Student: The target is a bacterial TalC/MipB family fructose-6-phosphate aldolase: MHTLASQGIKTNVTLIFSVAQGLMAAKSGATYISPFVGQLDDGGNEGLKLIRDLRTVMDNYGFSTEIIASSLRTIKDVEEVAIASSHIAAIPEALIPSLWEHALTTEGIAQYTRDWGNMNGPT

The starting antibody Fv, numbered sequentially along each chain, is: VH: QVQLQQPGSELVRPGASVKLSCKASGYDFKLSYTHWVKQRPGQGLEWIGNIFPYDRSTNYNEKFKRKATLTVDTSSNTAYMELSSLTSEDSAVYFCTVYGLSYWGQGTSVTVSS VL: DVVMTQTPLSLPVSLGDQASISCRSSQSVESDYGINYLHWYLQKPGQSPKLLIYKADYLDSGVPDRFSGSGSGTDFTLKISRVEAEDLGVYFCSQSFNGSFTFGGGTKLEIK

Predicted complex (target, then binder):
Amino acid sequence: MHTLASQGIKTNVTLIFSVAQGLMAAKSGATYISPFVGQLDDGGNEGLKLIRDLRTVMDNYGFSTEIIASSLRTIKDVEEVAIASSHIAAIPEALIPSLWEHALTTEGIAQYTRDWGNMNGPT
Amino acid sequence: QVQLQQPGSELVRPGASVKLSCKASGYDFKLSYTHWVKQRPGQGLEWIGNIFPYDRSTNYNEKFKRKATLTVDTSSNTAYMELSSLTSEDSAVYFCTVYGLSYWGQGTSVTVSS
Amino acid sequence: DVVMTQTPLSLPVSLGDQASISCRSSQSVESDYGINYLHWYLQKPGQSPKLLIYKADYLDSGVPDRFSGSGSGTDFTLKISRVEAEDLGVYFCSQSFNGSFTFGGGTKLEIK
């Protein structure tokens, strides 16, 4: 990870399920980390808490690593991860029409989400 | 089309063990928790535990930690639960379920008979 | 452990009636972000449970809009505006907060 970042290569460390995993990826120079909210919720592990805790760690350490909240299932999930201060939300294509009908304050998230929605595997 | 296939019934002797299967299809088995739930007639539903096949991590209801062992075979997309030291209290229907208990197998009826 | 208590245990109705089922948890199942990890299931005889409502008030796909959920924290309600024959069975609430899963004891919705 450090070697790729030192060469200016942007990286996304996916399948983040814990603060420790996110911290290790950020210390290794990851450009993005992708926590999987839906899978955490399915296991009873509150995915929004991970988003908030990762953001706190990124801010406390001054990392430039950005959080891509992934495995979102509903419009409410998209709004909740934005409130929890995720930098980016990966929105499944099926949700995009419904998102367009909501407040414009989520427009910036939708822009990044369309770019990432096509590249994410487990959604 | 999430599908979870479980055998219909198992007849076992007291004191023995049984290994129940749950064959999955139609979703990403490796990146989904598989949960197991017990239902005795008239007793409601009890969560036994779960397993995450990606890293094989498990969480157990304390009541079942000494009764149930959860494993997976990712090559066949099959989850297993082994129940040990069977007694009449273990006679029940056992469900596997995924996606935060959204999709359920049909259940395996285990009968512990002397 | 989070204990889930349902009332009533049995709810006799006539078809077309409104039905209301209560679920109370021994601890809050509401996150710091206002998300209630409380879910409702219907189990018909000889069948596995079917999810009806998740996170207190979201209908699962394909569930008729005569079903609704409400409540927060420790106190939750499932309502059926006009009971149909296909709605008969046992209703369970469940919670999925903090890595544990527990179920209410069930409410049997049956014909008077």

Tutor: All structures and binding effects here are computed estimates, untested by experiment.

Student: Might light-chain Y37M/F101Y be expected to bind more poorly?

Tutor: Yes, far poorer binding is expected. In the starting design, our reference, Y37 rests against target E46 and F101 against target G43 and G44. Glycines let a ring lie close to the backbone, perhaps leaving little room for an added hydroxyl. But the candidate has no reliable pose, and either substitution could be responsible.

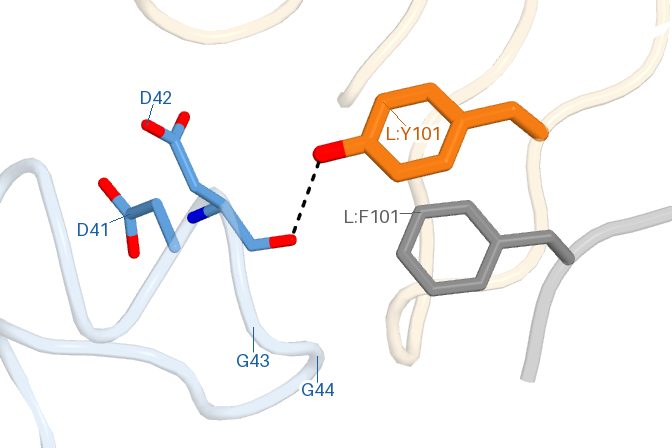
Light-chain F101Y near target D41, D42, G43 and G44, with the old side chain gray, the new one orange and target residues blue. Dashes in these pictures mark polar contacts in a single prediction; some don't hold up in repeat predictions, and the text doesn't count them.

Student: Is heavy-chain Y54G with light-chain Y37N likely to keep, gain or lose binding?

Tutor: It is likely to lose binding. Heavy-chain Y54 covers target L15, and light-chain Y37 lies against target E46. Neither replacement holds a steady contact, probably because both lack the reach of a tyrosine.

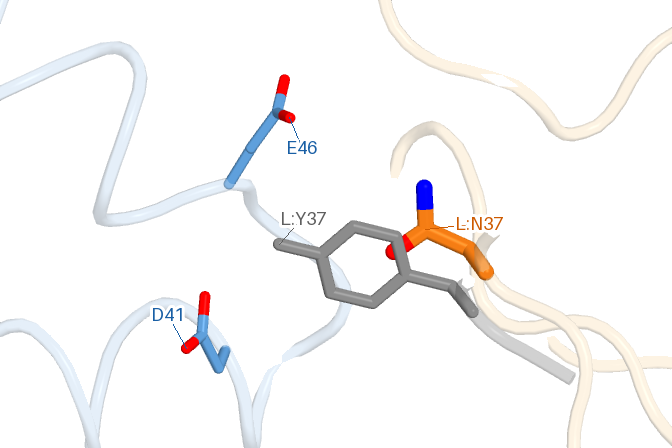
Light-chain Y37N near target D41 and E46.

Student: Does heavy-chain L31Y/Y99S give the target a stronger partner than the reference?

Tutor: No, an equivalent one is predicted, so the reference stays. Y31 keeps the leucine's contact with target L15 and adds a backbone hydrogen bond to target Q39. Position 99 only grazes target D42 with either side chain, which may explain why shrinking it is tolerated.

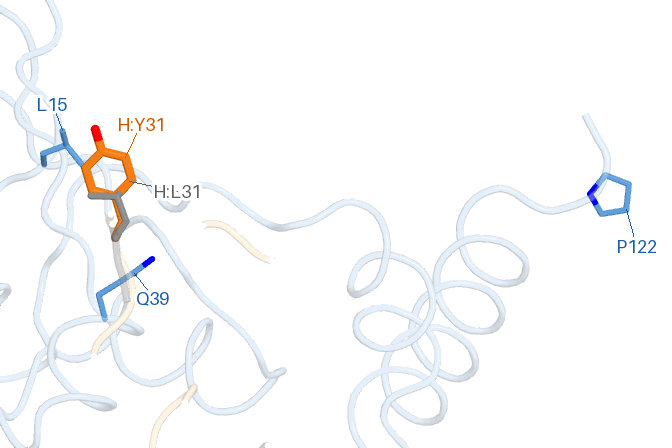
Heavy-chain L31Y near target L15, Q39 and P122.

Student: Would you expect poorer binding from light-chain Y33W/F101N?

Tutor: Yes, far poorer, with no dependable pose. In the reference, Y33 lies across target L48, K49 and R52, whose carbon-rich side chains suit a ring. Tryptophan may be too bulky there, or asparagine may cover the target's glycines less well than F101.

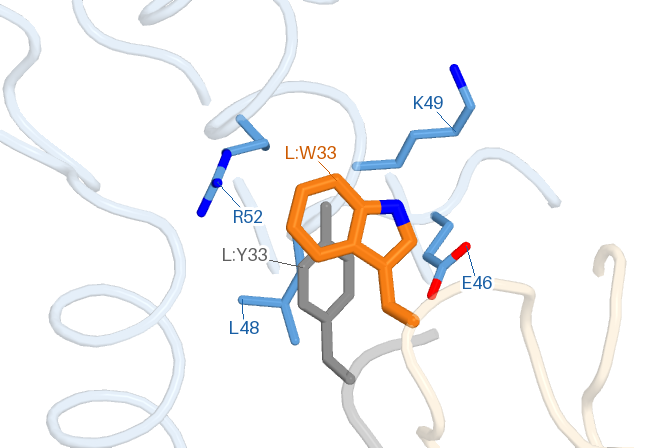
Light-chain Y33W near target E46, L48, K49 and R52.

Student: Should heavy-chain Y33T/G100K keep, gain or lose binding?

Tutor: It should lose a great deal, and no convincing pose emerges. In the reference, Y33 covers target D42 and G43, while the G100 backbone hydrogen-bonds to D42. Lysine might seem a good match for that aspartate, but this close approach may leave no space for it. Losing the ring could also matter.

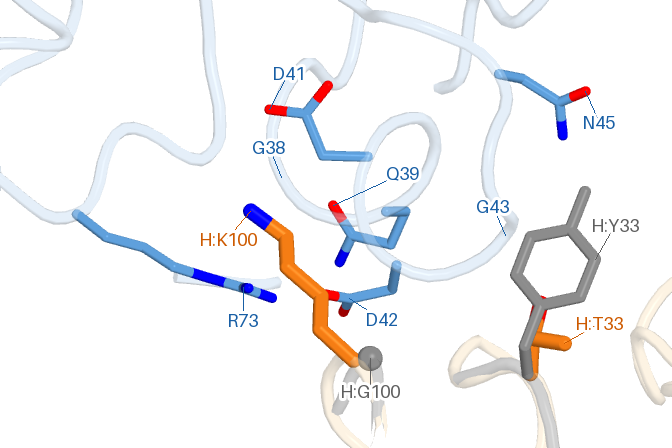
Heavy-chain Y33T/G100K laid onto the earlier design's pose, near target Q39, D41, D42, G43 and R73.

Student: Does heavy-chain S32N/D55L make a stronger partner?

Tutor: Yes, a stronger one is predicted, and it becomes the reference. S32 has no stable contact, whereas the longer N32 hydrogen-bonds to target Q39. Position 55 makes no steady contact before or after, though removing a negative charge might help against this acidic surface. Nearby, heavy-chain Y33 gains contact with Q39 and L31 leaves target L15. The two substitutions' contributions cannot be separated.

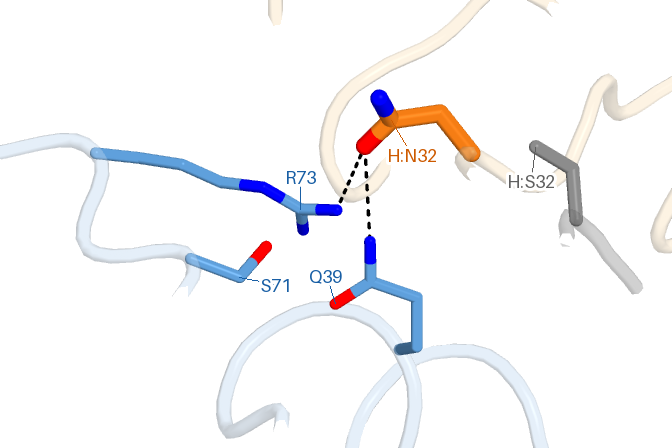
Heavy-chain S32N near target Q39, S71 and R73.

Student: Might heavy-chain L31D with light-chain F101S bind more poorly?

Tutor: Yes, much poorer binding is expected. D31 keeps the backbone bond to target Q39 but loses the leucine's contact with target F36. S101 loses the ring's contact, in this reference with target D42, and the pose shifts. Both substitutions trade hydrophobic bulk for a small polar group, a plausible cause.

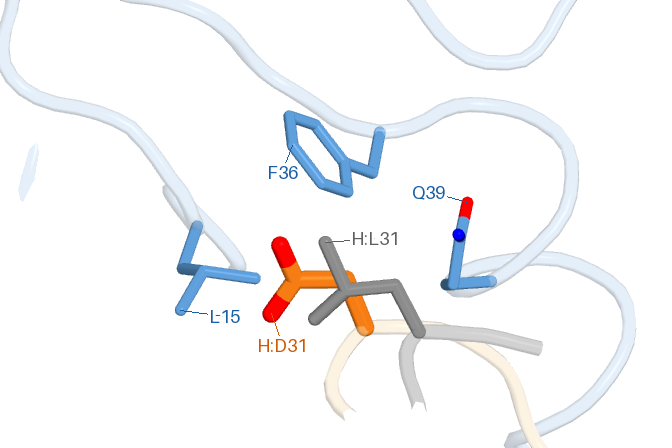
Heavy-chain L31D near target L15, F36 and Q39.

Student: Is light-chain S31N/Y58D likely to keep, gain or lose binding?

Tutor: A loss is likely. N31 hydrogen-bonds to target E46 as the serine does. Y58 lies along target K76 and hydrogen-bonds to it, while D58 bonds to target T74 instead. Light-chain D57 gains a salt bridge to K76, but light-chain Y37 loses E46, so the new charge pairing may not repay the lost aromatic contacts.

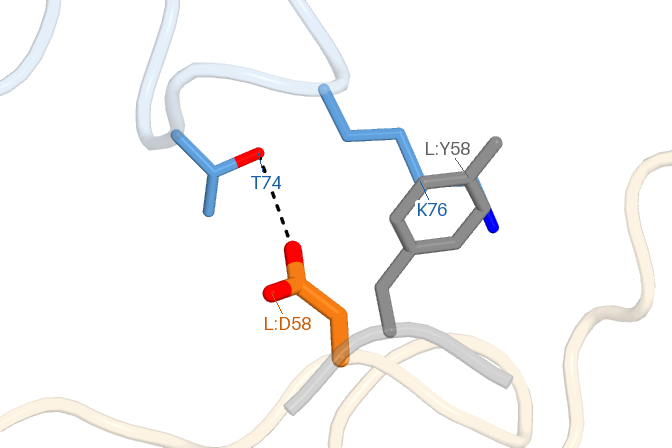
Light-chain Y58D near target T74 and K76.

Student: Would heavy-chain N32S/Y99K be a stronger partner?

Tutor: No, it is modeled as about equal, and the reference stays. S32 gives up the bond to target Q39, and K99 merely brushes target D42 where Y99 rests on target R73. The pose shifts, bringing heavy-chain L31 onto target L15 and heavy-chain Y54 onto target F17, which may compensate. The N32 bond therefore looks dispensable.

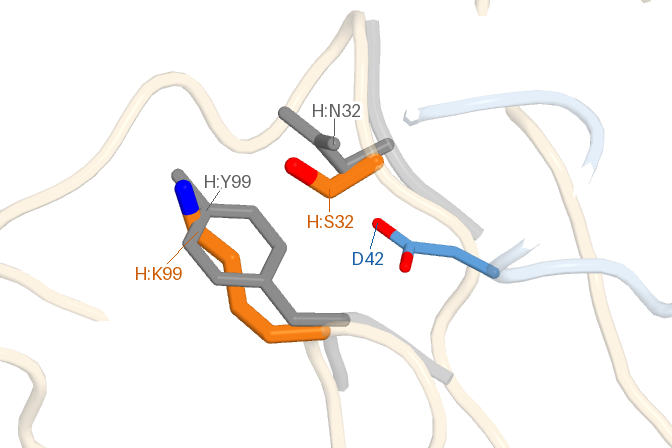
Heavy-chain N32S/Y99K near target D42, with the old binder laid onto the new pose.

Student: Is poorer binding expected from heavy-chain L55D with light-chain I35F?

Tutor: Yes, far poorer. F35 touches target L48 and E80 just as isoleucine does, and position 55 still has no steady contact. Light-chain Y37 loses its hydrogen bond to target E46, but other bonds form, so the contacts do not explain so large a drop. Crowding by the ring or the restored charge may contribute.

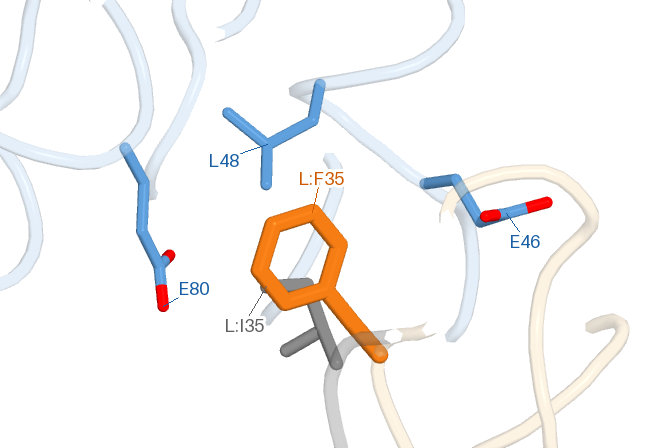
Light-chain I35F near target E46, L48 and E80.

Student: Should light-chain Y33I/G99H keep, gain or lose binding?

Tutor: It should lose binding, despite new contacts. I33 retains target K49 and R52 and adds L48. G99 only skims the target, whereas H99 hydrogen-bonds to target G44 and N45. However, light-chain D32, while pairing with K49, comes close to the like-charged target E46, and heavy-chain Y33 loses target Q39. Those changes may outweigh the gains.

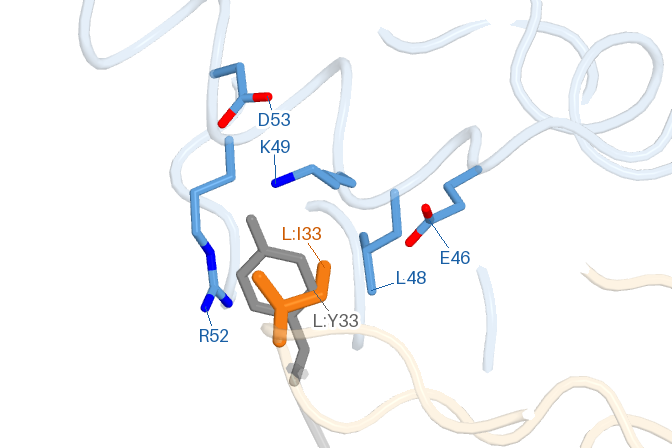
Light-chain Y33I near target E46, L48, K49, R52 and D53.

Student: Does light-chain S31N/Y54F give the target a stronger partner?

Tutor: No, a weaker one is predicted. Framework residue Y54 touches target T74 and K76, while F54 keeps only T74. N31 preserves the bond to target E46, but light-chain Y37 loses its own. That happens in both S31N candidates, so asparagine may disturb its neighbor, although it is never tested alone.

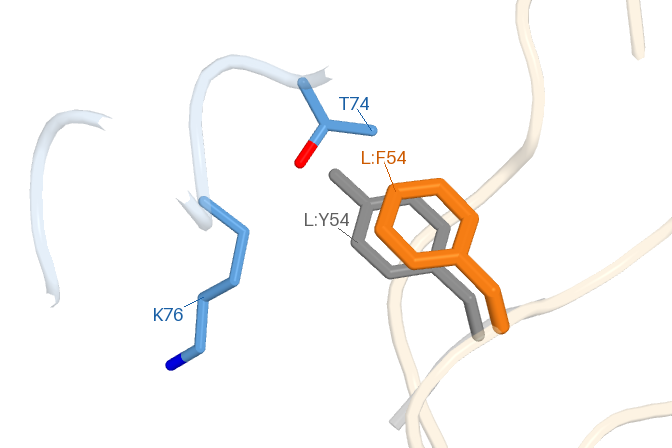
Light-chain Y54F near target T74 and K76.

Student: Might heavy-chain Y33D/G100R bind more poorly?

Tutor: Yes, far poorer binding is expected, with no trustworthy pose. The ring covering target Q39, D42 and G43 gives way to a carboxylate that could repel D42. Arginine, like lysine earlier, may crowd the spot where the G100 backbone bonds to D42.

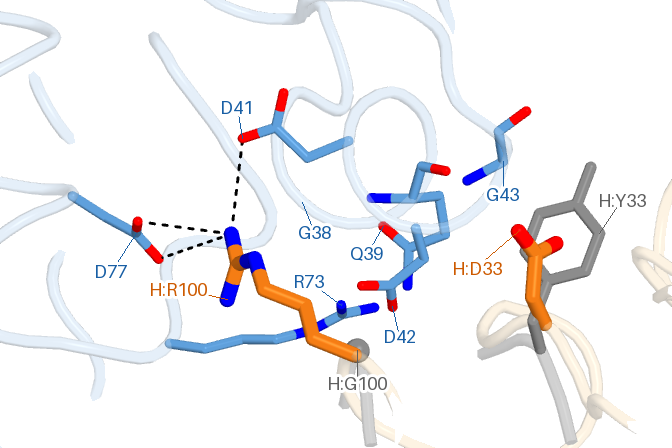
Heavy-chain Y33D/G100R near target Q39, D41, D42, G43 and R73.

Student: Is heavy-chain Y27E/L31I likely to keep, gain or lose binding?

Tutor: It is likely to gain, and it becomes the reference. Position 27 has no stable contact either way. I31 sits on target L15 instead of F36 and keeps the backbone bond to target Q39. The pose shifts, placing heavy-chain Y54 and L55 against target F17. Better coverage of this hydrophobic patch may explain the gain, though neither substitution can claim it alone.

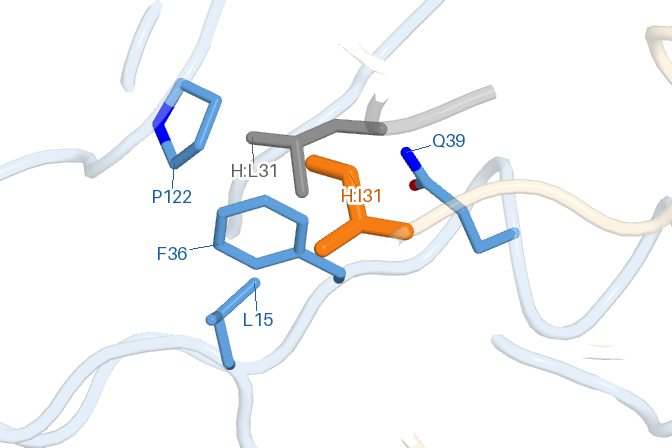
Heavy-chain L31I near target L15, F36, Q39 and P122.

Student: Does heavy-chain T58I with light-chain Y54T make a stronger partner?

Tutor: Yes, it is predicted to be stronger and becomes the reference. Position 58 has no steady contact before or after, and T54 gives up the tyrosine's contact with target T74. Elsewhere, heavy-chain Y33 regains target Q39, light-chain Y33 reaches target E46, and light-chain Y37 hydrogen-bonds to E46. The substitutions may let the loops settle better, but their own contacts do not explain the gain.

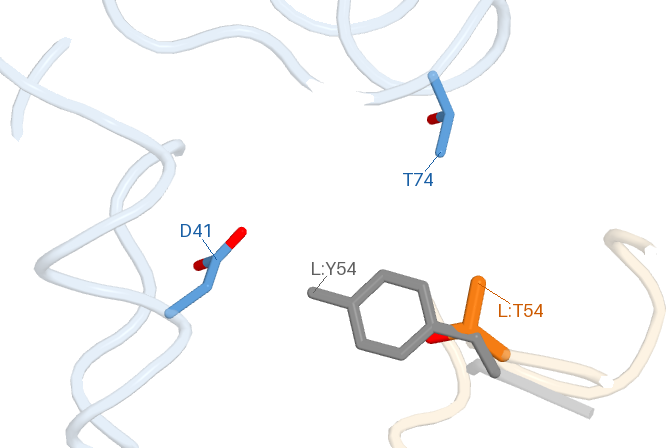
Light-chain Y54T near target D41 and T74.

Student: Which design comes out best overall?

Tutor: This one, carrying heavy-chain Y27E/L31I/S32N/D55L/T58I and light-chain Y54T. It has a confidently modeled interface and is predicted to bind far better than the start: VH: QVQLQQPGSELVRPGASVKLSCKASGEDFKINYTHWVKQRPGQGLEWIGNIFPYLRSINYNEKFKRKATLTVDTSSNTAYMELSSLTSEDSAVYFCTVYGLSYWGQGTSVTVSS VL: DVVMTQTPLSLPVSLGDQASISCRSSQSVESDYGINYLHWYLQKPGQSPKLLITKADYLDSGVPDRFSGSGSGTDFTLKISRVEAEDLGVYFCSQSFNGSFTFGGGTKLEIK

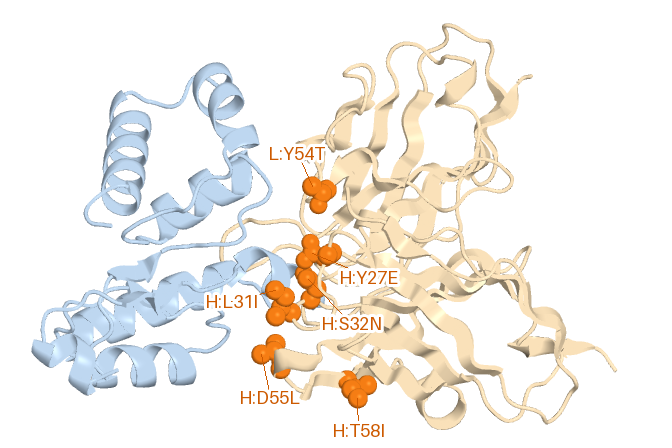
The final complex, with the target pale blue, the binder pale orange and side chains that differ from the start as orange spheres.

Student: What does this target want from a binder?

Tutor: The predictions favor close coverage of the target's D42 to G44 stretch by rings at heavy-chain 33 and light-chain 101, with glycine at heavy-chain 100 and heavy-chain H35 bonding to D42. The target's L15 and F17 patch suits hydrophobic side chains, here heavy-chain I31, F52, Y54 and L55, while heavy-chain N32 offers an optional bond to target Q39.

On the light chain, they favor S31 and Y37 bonding to target E46, Y33 across target L48, K49 and R52, I35 against target E80, and Y58 near target T74. Light-chain K55 pairs with target D41 and D77, and light-chain D57 with target K76. Heavy-chain 99 tolerates varied side chains, and light-chain 54 needs no ring.

Since every candidate carries paired substitutions, the cautions are inferences. The predictions argue against replacing heavy-chain Y33 or light-chain Y37 and F101, placing long basic side chains at heavy-chain 100, putting aspartate at heavy-chain 31 or 55, and enlarging light-chain 31 or 35.